The target is glycerol-3-phosphatase from Maricaulis: MRLDCEAVLFDMDGVLVNSNPAIEASWKAWCEVNGIDFAQMQPRLHGRKAVEVIRAFKPEADIEAEWQILIDQEMAMVGLTEPLPGAKDMLSALPEARWTIVTSAPLELARARLDAAGLPHPRLWVSARDVQRGKPAPDAFLLGAERLGHTPQDCLVIEDSRAGIEAALAGGFRSIMVGPDSETDPGASLRVLDLSGLTLFAGASGTLALATR

The starting nanobody, numbered sequentially along its chain: QVQLQESGGGLVQAGGSLRLSCATSTHLSNLDAVAWFRQAPGKEREFVAVLFLKVGYTDYANSVKNRFTISRDNAKNTVYLQMNSLKPEDTAVYYCAAKSRNLRVRNPDTYDNWGQGTQVTVSS

All structures and binding changes here are computed predictions, not measurements.

Round 1 tries K54P+R106T, which is predicted to bind more weakly than the starting design, our first template. In the binder, Lys54 (CDR2) has no steady target contact and Arg106 (CDR3) only grazes the target's Glu82. The variant can't be placed reliably on the target, and neither swap can be blamed alone.

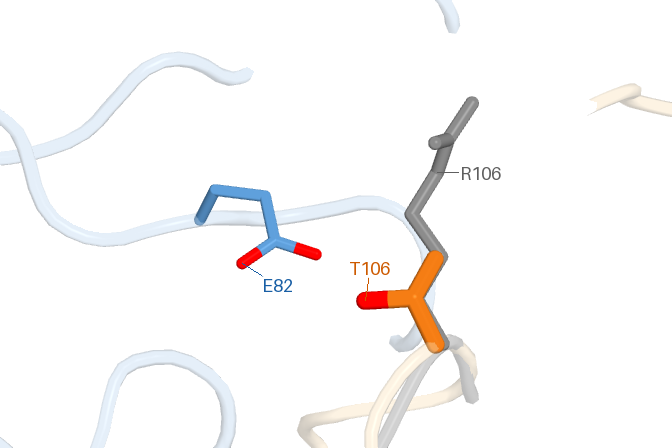
R106T laid onto the template's pose near target Glu82, with the old side chain gray, the new one orange and target residues blue. These views use one predicted model apiece and draw its polar contacts as dashes; some don't hold up in repeat predictions, and the text doesn't count them.

In round 2, the computed outcome of R106D is a loss of binding. No dependable pose emerges, but putting a negative charge in place of a positive one beside the target's Glu82 plausibly causes repulsion.

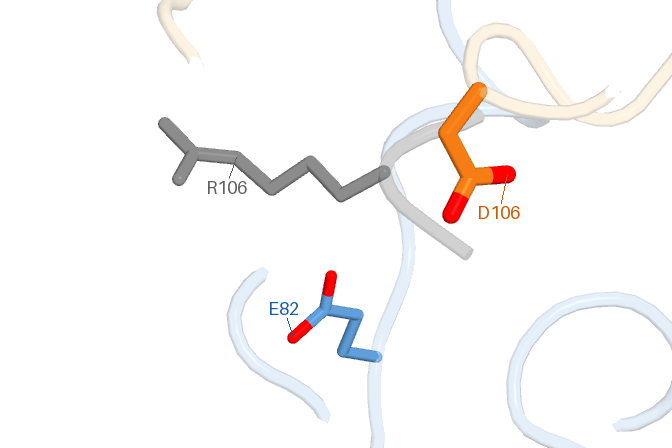
R106D beside target Glu82.

Round 3, V55L+N102I versus the template: predicted worse. The binder's Val55 (CDR2) rests against target Ala76 and Met77, while its Asn102 (CDR3) touches target Val78 and hydrogen-bonds to the backbone of Met75. An isoleucine side chain can't make that bond, but with two swaps and an uncertain pose, the cause stays open.

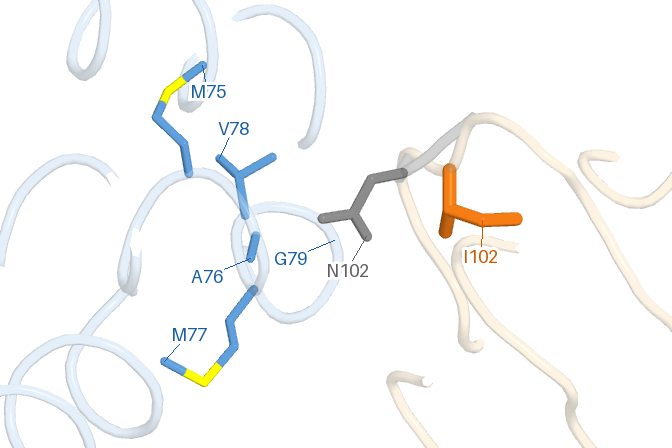
N102I laid onto the template's pose, with target residues Met75 through Gly79.

Round 4's variant, N102S+V105L, is a weaker predicted binder. In the template, Val105 (CDR3) lies against the target's Gly79, and their backbones share a hydrogen bond. Leucine might crowd that close approach, or serine might fall short of the target's Met75. The variant has no trustworthy pose to settle the matter.

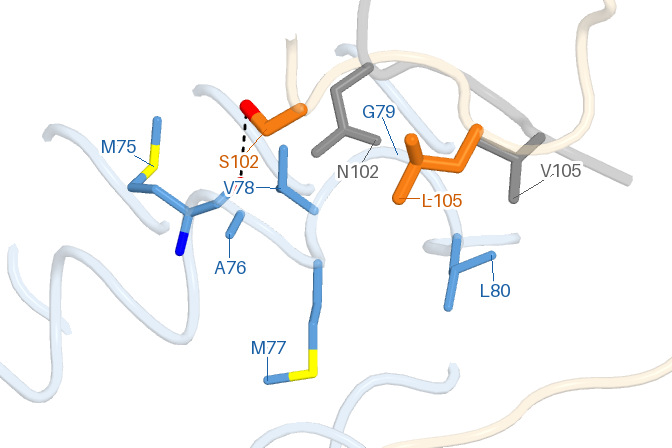
N102S+V105L along target residues Met75 through Leu80.

In round 5, Y57A brings a drop in modelled binding. The binder's Tyr57 (CDR2) covers Ala25 and Met77, both in target helices. The new pose is uncertain, but alanine is probably too small to cover this nonpolar patch.

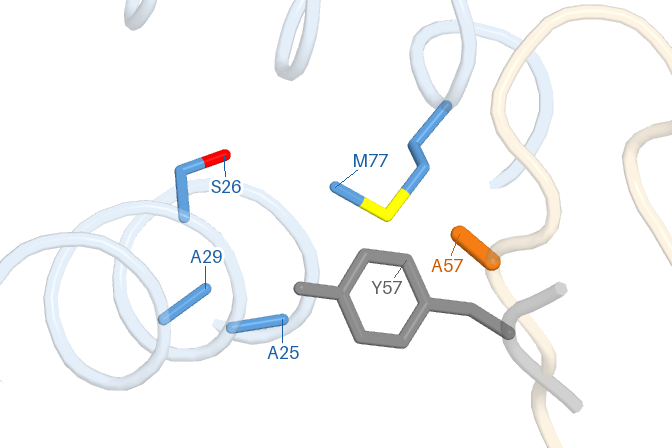
Y57A with target Ala25, Ser26, Ala29 and Met77.

Round 6 sets R106G against the template, and the prediction is worse. Glycine removes the side chain that brushed target Glu82 and may also loosen CDR3. Both explanations are tentative, since the variant isn't placed with confidence.

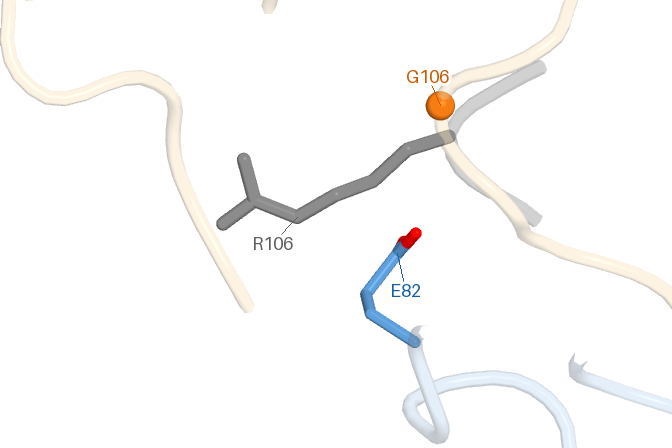
R106G laid onto the template's pose near target Glu82.

Round 7 makes Y57N, which is expected to bind less well than the template. Again there is no reliable pose. Asparagine is short and polar, so it seems a poor match for the methyl group of target Ala25 and the greasy side chain of Met77. The starting design is still the template.

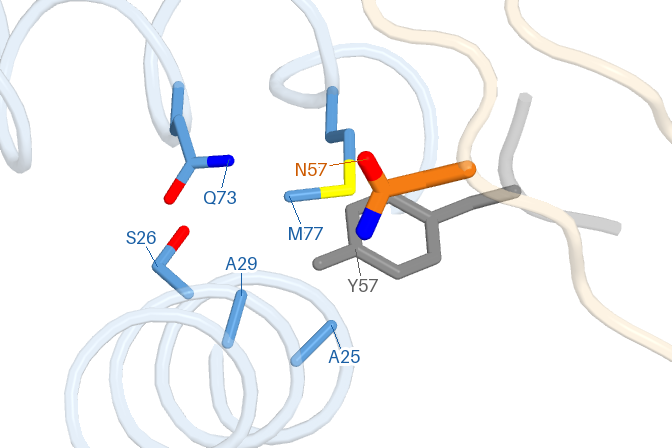
Y57N with target Ala25, Ser26, Ala29, Gln73 and Met77.

In round 8, the predicted result of D59Y is an improvement. The binder's Asp59 (CDR2) sat against target Leu80, and tyrosine keeps that contact while also reaching Pro21. An aromatic ring likely suits these nonpolar neighbours better than a carboxylate, which is costly to take out of water. Elsewhere, the binder's Arg106 settles against target Glu82, forms a salt bridge with it and hydrogen-bonds to the Leu80 backbone. D59Y joins the template.

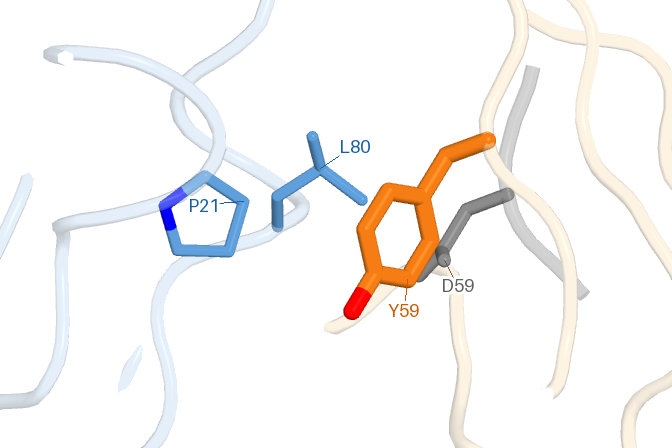
D59Y with target Pro21 and Leu80.

Round 9, Y57M versus the new template: predicted better, and carried forward. Tyr57 was by now touching target Ala25, Met77 and Leu80, and methionine keeps Ala25 and Met77. The binder's Val55 also loses target Met77, and Arg106 no longer lies snugly against Glu82, though the salt bridge stays. Those losses don't explain a gain. My reading is that position 57 needs a sizeable hydrophobic side chain, which alanine and asparagine lack, and that flexible methionine fits more easily than a rigid ring.

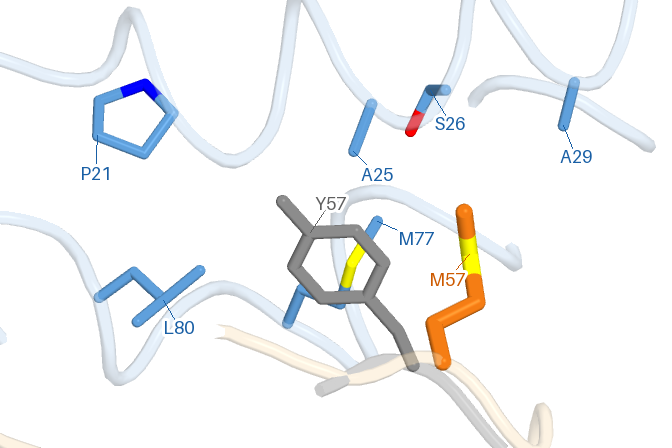
Y57M among target residues including Pro21, Ala25, Met77 and Leu80.

Round 10's L53I+L103E is predicted to be about as effective a binder as the template, so it isn't kept. Position 53 (CDR2) makes no steady target contact with either side chain. At position 103 (CDR3), glutamate leans on target Ala116 as leucine did, which suggests that this contact doesn't demand a hydrophobic residue.

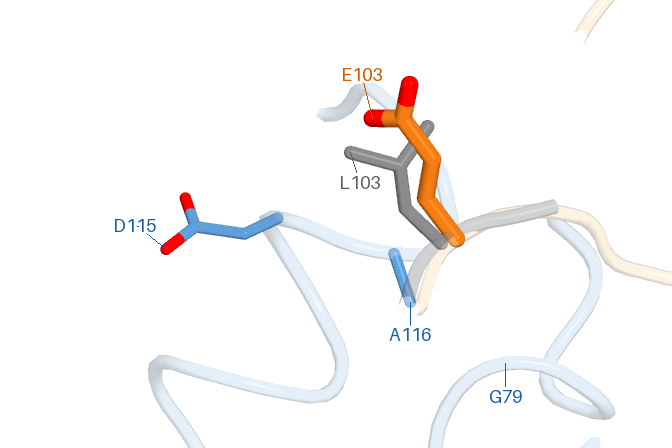
L103E with target Gly79, Asp115 and Ala116.

In round 11, R106S leaves computed binding essentially unchanged, and the template keeps arginine. A hydrogen bond from serine to target Glu82 replaces the salt bridge and the bond to the Leu80 backbone. The binder's Asn102 also loses hydrogen bonds to the backbones of target Ala76 and Gly79, and its Leu103 comes away from Ala116. A small polar partner for Glu82 apparently suffices in this background, though it is unclear why the other losses cost so little.

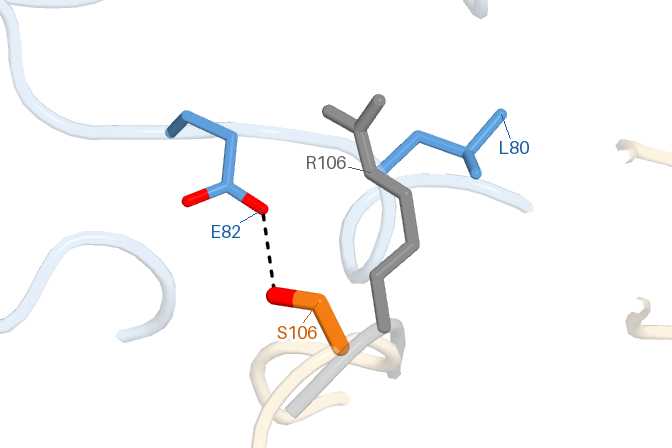
R106S with target Leu80 and Glu82.

Round 12 compares D32K+K99L with the template, and the prediction is better. Neither position 32 (CDR1) nor position 99 (CDR3) steadily touches the target, before or after. The binder's Asn102 even gives up its hydrogen bonds to the backbones of target Met75, Ala76 and Gly79, so the contacts don't account for the gain. An indirect effect on loop shape is possible. Both swaps are kept, with no way to divide the credit.

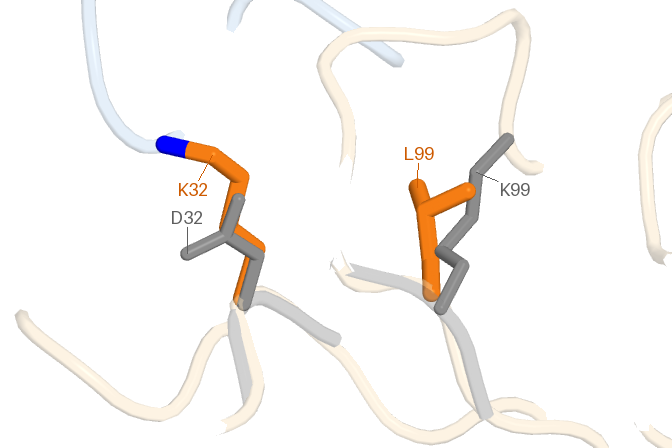
D32K+K99L, with no target residue close enough to be drawn.

Round 13 tries R106T alone, giving a far weaker predicted binder, and the template stands. Threonine hydrogen-bonds to target Glu82 but loses arginine's salt bridge and its bond to the Leu80 backbone. Serine made the same trade at no clear cost, so these contacts can't be the whole story. Threonine's branched side chain may fit the loop poorly, or the template may depend more on Arg106 since round 12.

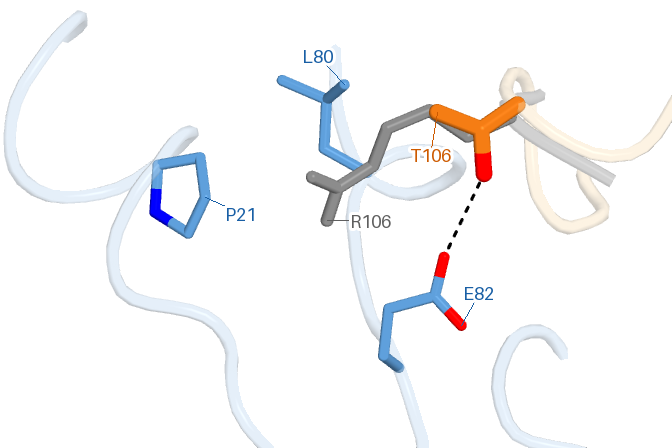
R106T with target Pro21, Leu80 and Glu82.

In round 14, the modelled effect of N102D+L103G is a gain in binding, and both swaps enter the template. Asn102 sat against target Val78, which aspartate only skims. Position 103 has just a glancing contact with target Gly79, as either leucine or glycine. No new contact at these positions explains the result. Glycine might let CDR3 relax, or the added charge might help, but neither swap is tested alone.

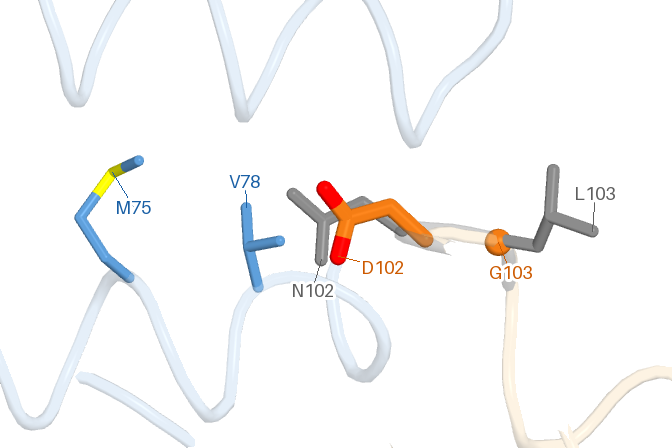
N102D+L103G with target Met75 and Val78.

Round 15, V55L versus the template: predicted about equal, so valine stays. Valine touches only target Ala76, whereas the longer leucine also reaches Asp72 and Gln73. The binder's Phe52 picks up target Ala76, but its Met57 loses Ala25. The extra reach seems to redistribute the packing without a net benefit.

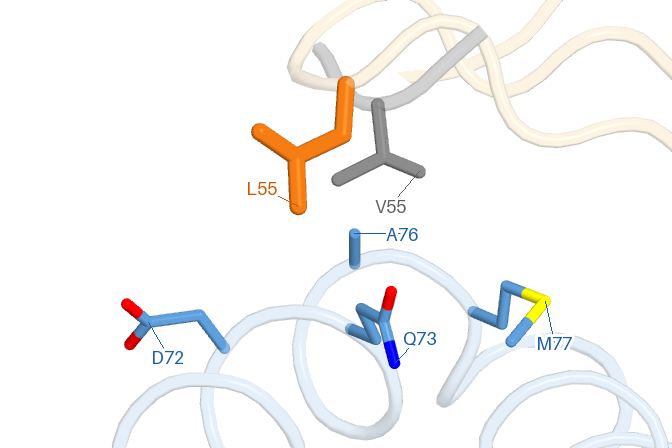
V55L with target Asp72, Gln73, Ala76 and Met77.

The best design overall is the round 14 template, D32K+Y57M+D59Y+K99L+N102D+L103G. It has a confidently modelled interface and is predicted to bind far better than the start.

Its sequence: QVQLQESGGGLVQAGGSLRLSCATSTHLSNLKAVAWFRQAPGKEREFVAVLFLKVGMTYYANSVKNRFTISRDNAKNTVYLQMNSLKPEDTAVYYCAALSRDGRVRNPDTYDNWGQGTQVTVSS

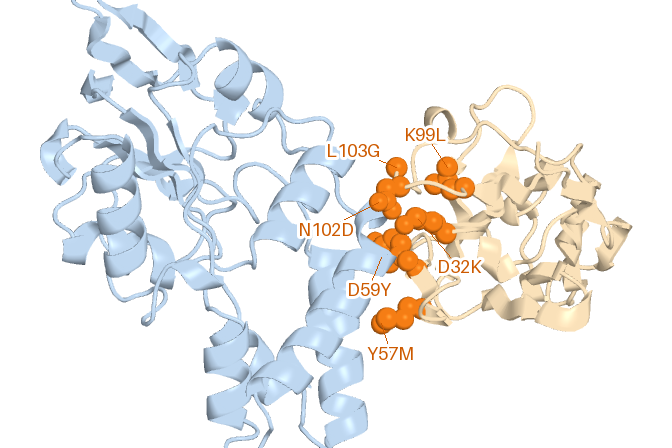
The whole final complex, with the target pale blue, the binder pale orange and the side chains that differ from the start as orange spheres.

For this target, the predictions favor a hydrophobic CDR2 face laid across the helices. The binder's Phe52 covers target Met77 and Leu80, Val55 meets Ala76, Met57 spans Ala25, Gln73 and Met77, and Tyr59 lies on Pro21 and Leu80. The clearest single-swap evidence supports an aromatic ring at 59 and a long, flexible, nonpolar side chain at 57. Small or short polar residues at 57 are best avoided, and enlarging Val55 to leucine brings no predicted benefit.

In CDR3, the predictions favor backbone hydrogen bonds plus positive charge near the target's Glu82. The binder's Val105 pairs with the backbone of target Gly79, and its Arg106 bonds to the backbone of Leu80. Its Arg104 and Arg106 both form salt bridges with Glu82, and Arg104 also rests on target Ala116. Arginine is the safest choice at 106: serine is tolerated in one background, but aspartate, glycine and threonine each lower predicted binding where tried. Finally, Lys32 with Leu99, and Asp102 with Gly103, are favored as pairs despite little or no target contact, so loop positions outside the main interface are worth varying too.